# An antibody Fv against a Nevskiales DUF2384 protein

A glutamate sat at the end of a helix near the C-terminus of our target, a DUF2384 domain-containing protein from Nevskiales, and the starting antibody gathered its third heavy-chain loop around it. Every structure and binding effect here came from computation, not from laboratory measurement.

The target sequence, possibly a single domain, was: MMQLKDDSRPATISPVKFASALDYQLQDFAALAHVHRNTVRNNPNSPDLQRFMRDSVRVLQAAADLRGSVGDALFWFRNHPIRDFDRKTADLLVSEGKTDAVLGYLDSLEAGATG

The starting Fv was: VH: EVQLQESGPSLVKPSQTLSLTCSVTGDSRSILVWSWIRKFPGNKLEYMGYINSDGITYYHPSLKSRISITRDTSKNQYYLQLNSVTTEDTATYYCASAGRRVWGAGTTVTVSS VL: DIVLTQSPATLSVTPGDSVSLSCRASQSVIGLLHWYQQKSHESPRLLIKYADYLISGIPSRFSGSGSGTDFTLSINSVETEDFGMYFCQQNDELPYTFGGGTKLEIK

Modelled complex:
Amino acid sequence: MMQLKDDSRPATISPVKFASALDYQLQDFAALAHVHRNTVRNNPNSPDLQRFMRDSVRVLQAAADLRGSVGDALFWFRNHPIRDFDRKTADLLVSEGKTDAVLGYLDSLEAGATG
Amino acid sequence: EVQLQESGPSLVKPSQTLSLTCSVTGDSRSILVWSWIRKFPGNKLEYMGYINSDGITYYHPSLKSRISITRDTSKNQYYLQLNSVTTEDTATYYCASAGRRVWGAGTTVTVSS
Amino acid sequence: DIVLTQSPATLSVTPGDSVSLSCRASQSVIGLLHWYQQKSHESPRLLIKYADYLISGIPSRFSGSGSGTDFTLSINSVETEDFGMYFCQQNDELPYTFGGGTKLEIK
């Protein structure tokens, strides 16, 4: 996995490293995490911000496992419309609290399920 | 469904090369990374390495000098080669999808004179 | 390498008991920790991924929790088919590593 942990607080994820890895503009990232942009800079341990990033990392790792590339997973997470979810991207689905649905979708692809 | 099956010798002499094949059947088009994992006597598991769809490999540092993971995409087969084996390489060897959702049945390899 | 320490090594219970199995990581793996069951003569079976996501087809009596370094697999009302080995595994950093396992056995 890419190095996203906060160097000073290793149990948490750095918003700066996370946004840089996904190439987010600050306002878009804040909107996805349901926080004000000042929170991203001034309160990196915001529960909402950390929840969005932790859920995102779970989805990113699952996608990287399937695609064989962290870079491909990062691009997919932001940009790929998922047909089964009204062509929403994975980052939007995580923002909407649908992380388990995305993980289930990725699990079904790995298992080769047809139903 | 996707199914994996390991094949190869069950007995290998020390200093020889262990060669195993993982055969994949079913629709595996969404799975691009394949791994080898072994379980030693005493229930210790070791992640040995992987190969991705571009042919790029990763190997566990302790095995790096003697391991090779390769593939034949036309046969949908993945191969493990482990050179210069010792009795400490006695284990059950599994292939698995990199997400570890799909595992082969495993093949037990004993390294003995 | 990230060391995963599982405790207890062996857990003896009667069917119907509820149990908790511990996995402690030597450094934070955030939530990139997974749980497997392995019964005799079978390959490992993935139960839970990412600390708390239950794999489709796994009974709901299994659940996972934890983040950072401390993780728990819980089995509510153990059934006879649940006896076997349980392993945790992390994929936060290469090399990916497994815990030493917990054997769940009948009392």
């Amino acid at each position: 996995m890419m190095q996203l942990k906060d160097d000073s607080r290793p149990a948490t994820i750095s918003p700066v490293k996370f946004a840089s890895a996904l190439d987010y503009q600050l306002q878009d990232f804040a909107a996805l995490a349901h926080v004000h942009r000042n929170t991203v800079r001034n309160n990196p341990n915001s529960p909402d911000l950390q929840r969005f990033m932790r859920d995102s990392v779970r989805v990113l790792q699952a996608a990287a496992d399937l695609r064989g590339s962290v870079g491909d997973a990062l691009f997919w997470f932001r940009n790929h419309p998922i047909r089964d979810f009204d062509r929403k991207t994975a980052d939007l689905l995580v923002s909407e609290g649908k992380t388990d649905a995305v993980l289930g979708y990725l699990d079904s692809l790995e298992a080769g399920a047809t139903g | 469904e996707v199914q994996l099956q390991e094949s190869g010798p069950s007995l290998v002499k020390p200093s020889q090369t262990l060669s195993l094949t993982c055969s994949v059947t079913g629709d595996s088009r969404s799975i691009l990374v394949w791994s080898w994992i072994r379980k030693f006597p005493g229930n210790k598991l070791e992640y040995m390495g992987y190969i991705n769809s571009d042919g790029i490999t990763y190997y566990h540092p302790s095995l790096k000098s003697r391991i090779s993971i390769t593939r034949d995409t036309s046969k949908n087969q993945y191969y493990l080669q482990l050179n210069s084996v010792t009795t400490e390489d006695t284990a059950t060897y599994y292939c698995a999808s990199a997400g570890r959702r799909v595992w082969g049945a495993g093949t037990t390899v004993t390294v003995s004179s | 390498d990230i060391v995963l320490t599982q405790s207890p090594a062996t857990l003896s219970v009667t069917p119907g008991d509820s149990v908790s199995l511990s996995c402690r990581a030597s450094q934070s793996v955030i939530g990139l920790l997974h749980w497997y069951q392995q019964k005799s003569h079978e390959s490992p079976r993935l139960l839970i991924k990412y600390a708390d996501y239950l794999i489709s087809g796994i009974p709901s009596r299994f659940s996972g929790s934890g983040s950072g370094t401390d993780f728990t697999l819980s089995i509510n009302s153990v059934e006879t088919e649940d006896f076997g080995m349980y392993f945790c595994q992390q994929n936060d950093e290469l090399p990916y590593t497994f815990g030493g396992g917990t054997k769940l056995e009948i009392k």

Numbering runs sequentially along each chain. Antibody residues carry VH or VL, and all others belong to the target. Each variant was built on the best design so far, the reference, and compared with it.

## CDR-H1 and the end of a helix

When it came to VH p.Leu32Val, predicted binding stayed about where it was. The leucine, in CDR-H1, had rested against Leu66 and Arg67 and made a main-chain hydrogen bond with Leu66. The shorter valine kept only the Arg67 packing, so the rest seemed to add little. We kept the reference.

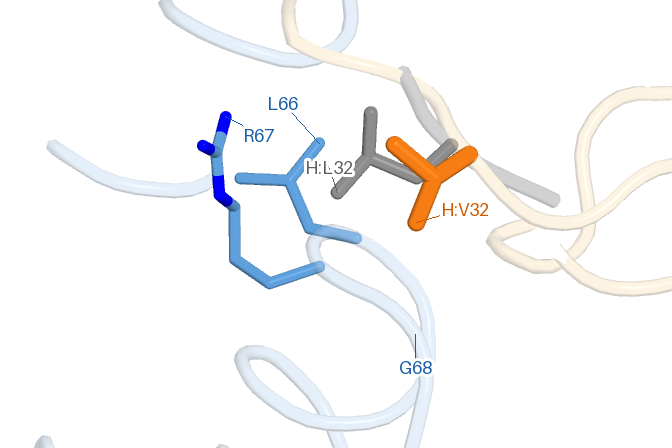
VH p.Leu32Val beside Leu66, Arg67 and Gly68, with the old side chain gray, the new one orange and target residues blue. Only one of the repeated predictions is pictured each time, with dashes for its possible hydrogen bonds; the discussion ignores those that don't recur across predictions.

The VH p.Leu32Asn variant performed far better than the reference in the prediction. Asparagine kept the main-chain bond and the Arg67 packing, and its amide also hydrogen-bonded to the backbone of Leu66. Helix ends often expose backbone groups in need of a partner, which probably explains why a polar side chain suited this spot. This became the reference.

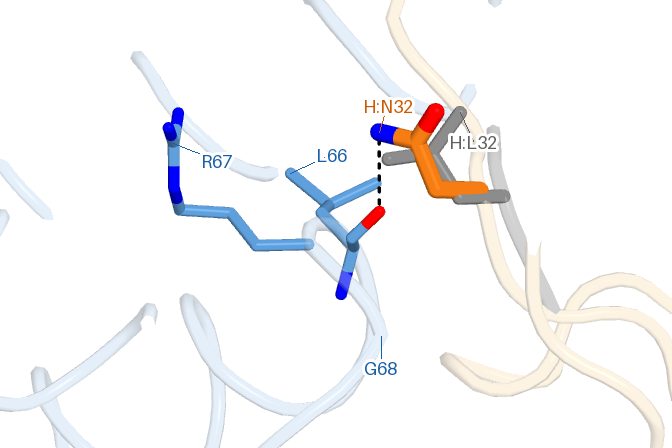
VH p.Leu32Asn beside Leu66, Arg67 and Gly68.

Against that reference, VH p.Asn32Gly + VL p.Ser56Asn was predicted to leave a poorer binder. Glycine held the main-chain bond to Leu66 but lost the amide's bond and the Arg67 packing. VL position 56, in CDR-L2, only grazed Asp107 with either side chain. That made glycine the likelier cause, though the swaps were not separated.

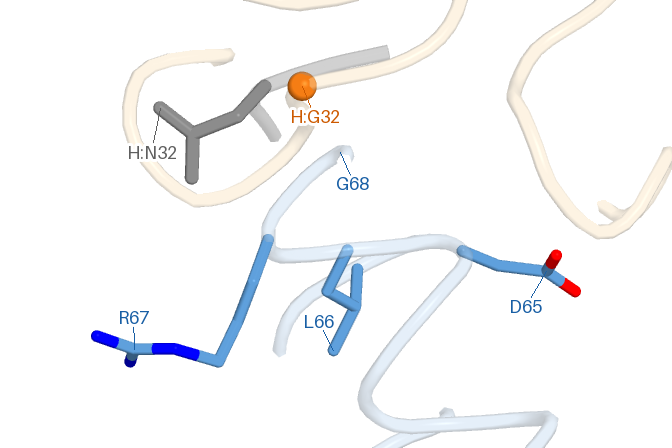
VH p.Asn32Gly with Asp65, Leu66, Arg67 and Gly68.

## CDR-L3 and its surroundings

VH p.Ser30His + VL p.Asp92Leu was predicted to enhance affinity. In CDR-H1, histidine lay against Leu109 as serine had. In CDR-L3, leucine traded a salt bridge with Lys5 for packing on Met2 and Lys5, while VL Gln27 gained a hydrogen bond to that lysine. Methionine and the lysine's hydrocarbon stem could plausibly welcome a nonpolar neighbor, but neither swap could claim the credit alone. Both were carried forward.

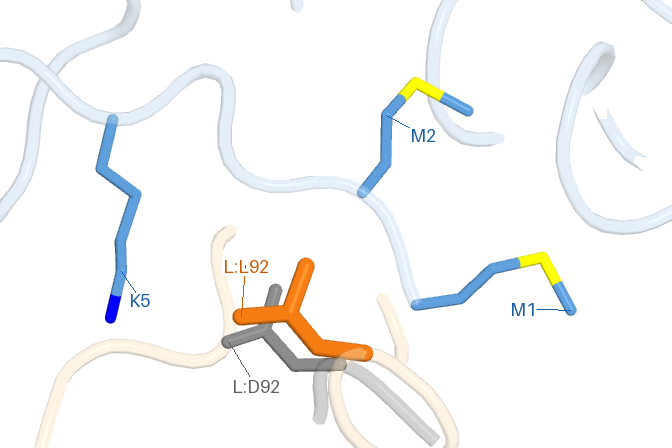
VL p.Asp92Leu beside Met1, Met2 and Lys5.

With VL p.Tyr96Arg introduced, modelled binding weakened. Like the tyrosine, this CDR-L3 arginine merely brushed Gln61 and Asp65. It formed no salt bridge, and VH Arg100 lost its own with Asp65. In this setting, the new charge apparently found no partner to repay its presence.

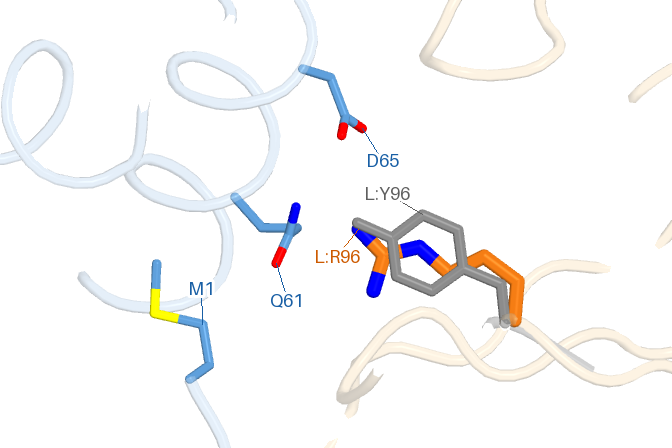
VL p.Tyr96Arg with Met1, Gln61 and Asp65.

## The heavy-chain loops around Glu110

As for VH p.Ser97Trp + VH p.Arg101Tyr, predicted binding got much worse. Both CDR-H3 residues had hydrogen-bonded to Glu110, our opening glutamate, the arginine through its backbone. The arginine had also formed a salt bridge with Asp107. The aromatic replacements still touched Glu110 but made none of those bonds, suggesting that bulk was a poor substitute for polar partners on this acidic patch.

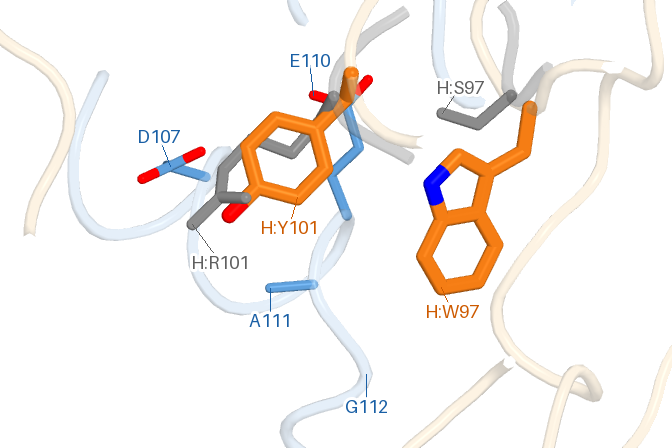
VH p.Ser97Trp + VH p.Arg101Tyr with Asp107, Glu110, Ala111 and Gly112.

The VH p.His30Asn + VH p.Asn32Gly variant was computed to perform worse than the reference. Asparagine took over the histidine's contact with Leu109, while glycine again gave up the side-chain bond to Leu66 and the Arg67 packing. Glycine had now fallen short with two different companions, which pointed toward it without isolating it.

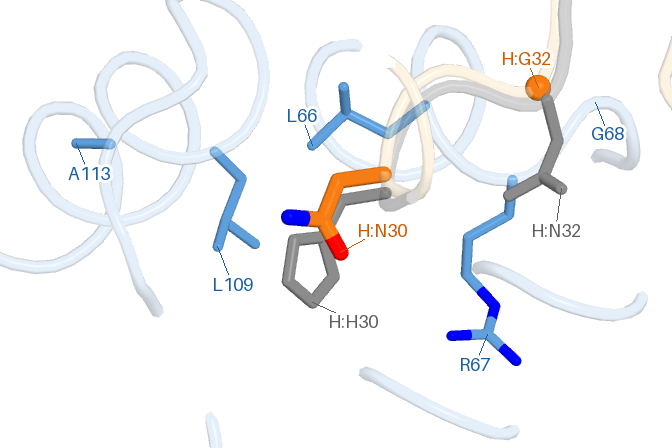
VH p.His30Asn + VH p.Asn32Gly with Leu66, Arg67, Gly68 and Leu109.

VH p.Asn52His + VH p.Ser97Arg was predicted to leave the Fv a far poorer binder. In CDR-H2, the hydrogen bond moved from the backbone of Gly68 to that of Arg67. The new arginine bonded to the backbone of Glu110 instead of pairing with its charge, and VH His30 and VH Ile31 lost their packing. As with tryptophan, a large residue at VH position 97 may have crowded the site, though each came with a second swap.

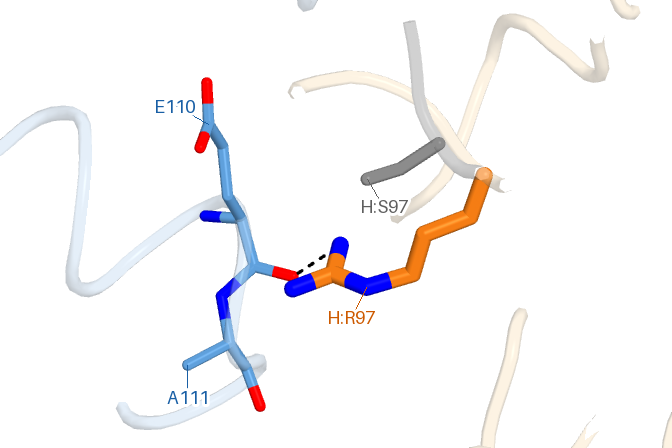
VH p.Asn52His + VH p.Ser97Arg, showing VH position 97 with Glu110 and Ala111.

## CDR-L1 and its neighbors

Compared with the reference, VL p.Ser28Leu was predicted to reduce affinity. This CDR-L1 position kept its backbone hydrogen bond to Lys5 and added packing on Lys5 and Ala11. However, VL Gln27 and VL Ile30 both lost their hold on the lysine. The larger side chain may have gained its contacts at their expense.

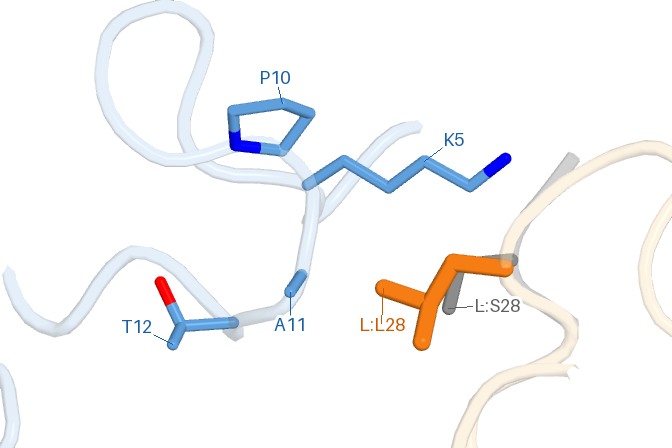
VL p.Ser28Leu with Lys5, Pro10, Ala11 and Thr12.

Once VL p.Leu32Asp + VL p.Lys49Ser was introduced, predicted binding weakened sharply. The CDR-L1 leucine had covered Val57, Arg58 and Gln61, and the framework lysine had engaged Leu103 and Asp107. The Fv now took a different pose, with aspartate pairing with Arg67 and serine bonding to the backbone of Asn79. Removing a nonpolar contact and a salt bridge together had probably undermined the original arrangement.

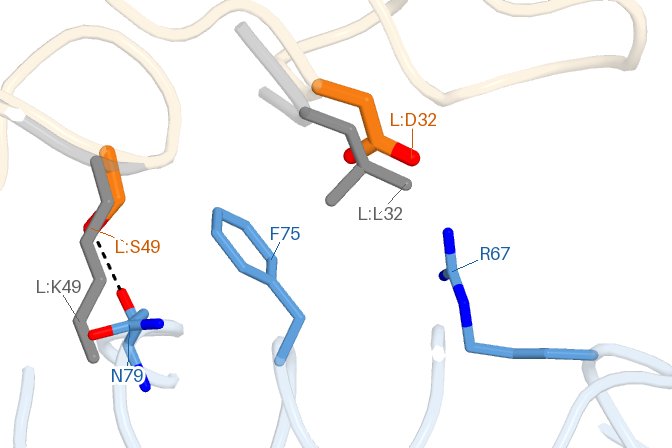
VL p.Leu32Asp + VL p.Lys49Ser with Arg67, Phe75 and Asn79, the old binder laid onto the new pose.

When it came to VH p.Val33Thr + VL p.Leu32Pro, computed binding got far worse. The CDR-H1 valine had packed against Gly68, which threonine scarcely reached. Proline retained Gln61 but let go of Val57 and Arg58, and its ring may have constrained the loop. Both replacements of VL Leu32 had accompanied large losses, although neither was tested alone.

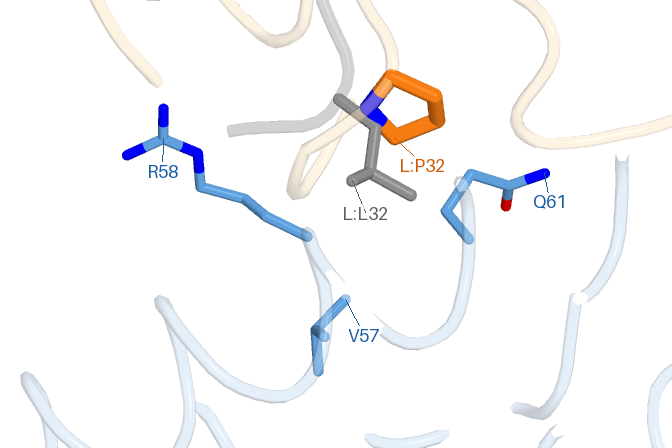
VH p.Val33Thr + VL p.Leu32Pro, showing VL position 32 with Val57, Arg58 and Gln61.

## Heavy-chain contacts at Asp65 and Leu66

The VH p.Arg100Asn variant was predicted to perform on par with the reference. This CDR-H3 arginine had formed a salt bridge with Asp65 and a backbone bond to Glu110, whereas asparagine made no lasting contact. VH Ser97 and VH Gly99 also released Glu110. A new salt bridge from VL Lys49 to Glu110 might have compensated, but the contacts did not really explain the tolerance. Arginine stayed.

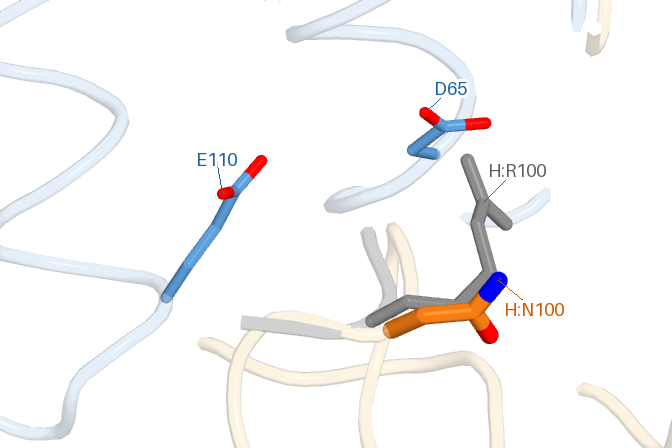
VH p.Arg100Asn with Asp65 and Glu110.

VH p.Asn32Leu, restoring the starting residue, was predicted to leave a poorer binder. Leucine recovered its packing on Leu66 but could not offer a side-chain hydrogen bond. Valine and glycine had lacked that bond too, so it was the likeliest source of asparagine's advantage.

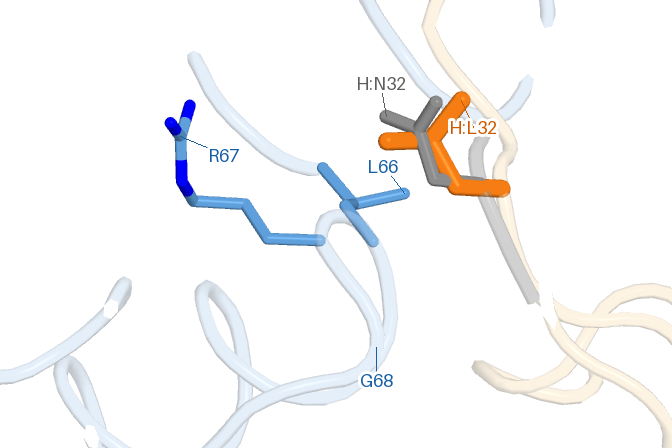
VH p.Asn32Leu beside Leu66, Arg67 and Gly68.

## The light chain across the helices

VL p.Tyr53Met + VL p.Leu92Val was predicted to reduce affinity greatly. The CDR-L2 tyrosine had spread over Asp100, Leu103 and Gly104, while methionine reached only Leu103. Valine exchanged the leucine's packing on Met2 and Lys5 for a main-chain bond with Met2. Both positions covered less of the target, and either could have driven the loss.

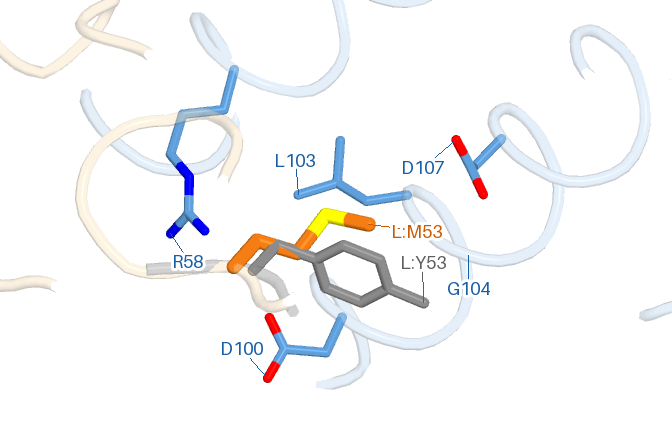
VL p.Tyr53Met + VL p.Leu92Val, showing VL position 53 with Asp100, Leu103 and Gly104.

With VL p.Gly31Phe + VL p.Glu93Leu in place, binding was expected to weaken. Glycine in CDR-L1 had hardly met Arg58, and glutamate in CDR-L3 had no stable contact. Phenylalanine now lay across Ile13, Arg54, Val57 and Arg58, and leucine reached Met2. Yet VL Leu32 lost Val57 and Arg58, so the ring may simply have displaced a useful neighbor.

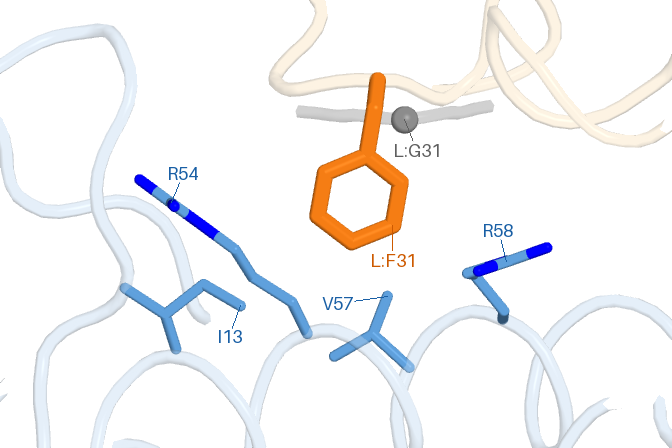
VL p.Gly31Phe + VL p.Glu93Leu, showing VL position 31 with Ile13, Arg54, Val57 and Arg58.

As for VL p.Asn91Thr + VL p.Tyr96Arg, predicted binding got better. The CDR-L3 asparagine had packed on Gln61 and hydrogen-bonded to Asp65. Threonine instead bonded to Gln61 through both backbone and side chain, and arginine formed the Asp65 salt bridge that tyrosine could not. Since the arginine swap alone had fared worse, threonine may have freed Asp65 for it, though threonine was never tried by itself. Both swaps were kept.

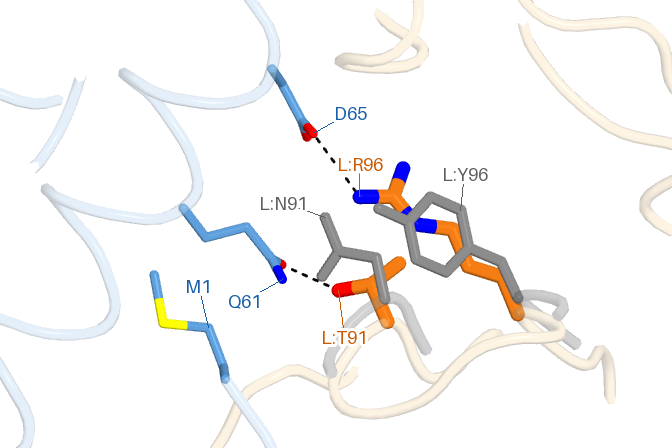
VL p.Asn91Thr + VL p.Tyr96Arg with Met1, Gln61 and Asp65.

## The whole interface

That variant was the best overall, and it was predicted to bind far better than the start, with a confidently modelled interface. It carried VH p.Ser30His + VH p.Leu32Asn + VL p.Asn91Thr + VL p.Asp92Leu + VL p.Tyr96Arg.

The final sequence was: VH: EVQLQESGPSLVKPSQTLSLTCSVTGDSRHINVWSWIRKFPGNKLEYMGYINSDGITYYHPSLKSRISITRDTSKNQYYLQLNSVTTEDTATYYCASAGRRVWGAGTTVTVSS VL: DIVLTQSPATLSVTPGDSVSLSCRASQSVIGLLHWYQQKSHESPRLLIKYADYLISGIPSRFSGSGSGTDFTLSINSVETEDFGMYFCQQTLELPRTFGGGTKLEIK

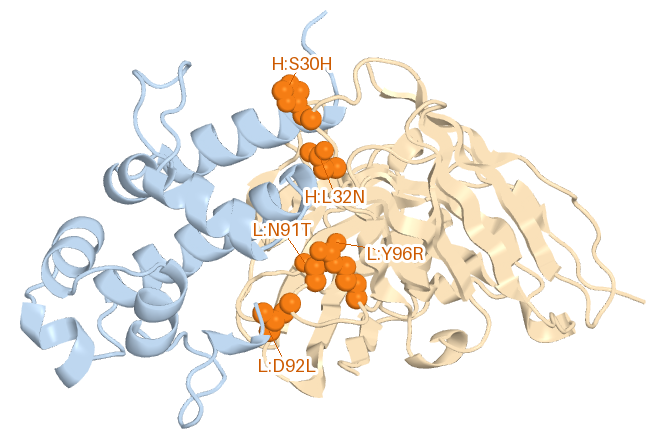
The final complex, with the target pale blue, the Fv pale orange and side chains that differ from the start as orange spheres.

So what did this target want? Most clearly, the predictions favored a small amide at VH position 32, able to bond to the backbone of Leu66. Around Glu110 and Asp107, they favored compact VH Ser97 and positively charged VH Arg101, while VH Arg100 proved replaceable. At Gln61 and Asp65, they favored VL Thr91 and VL Arg96 together.

Packing appeared to carry much of the rest, with VL Leu32 on Val57 and Gln61, VL Tyr53 over Leu103, VL Leu92 against Met2 and Lys5, and VH His30 on Leu109. That evidence came from paired swaps, so individual contributions remained uncertain.

The predictions argued against glycine at VH position 32, bulk at VH position 97 or VL positions 28 and 31, aspartate or proline at VL position 32, and VL Arg96 with VL Asn91 still in place. Added contacts were no advantage when they came at the cost of a neighbor's hold on the target.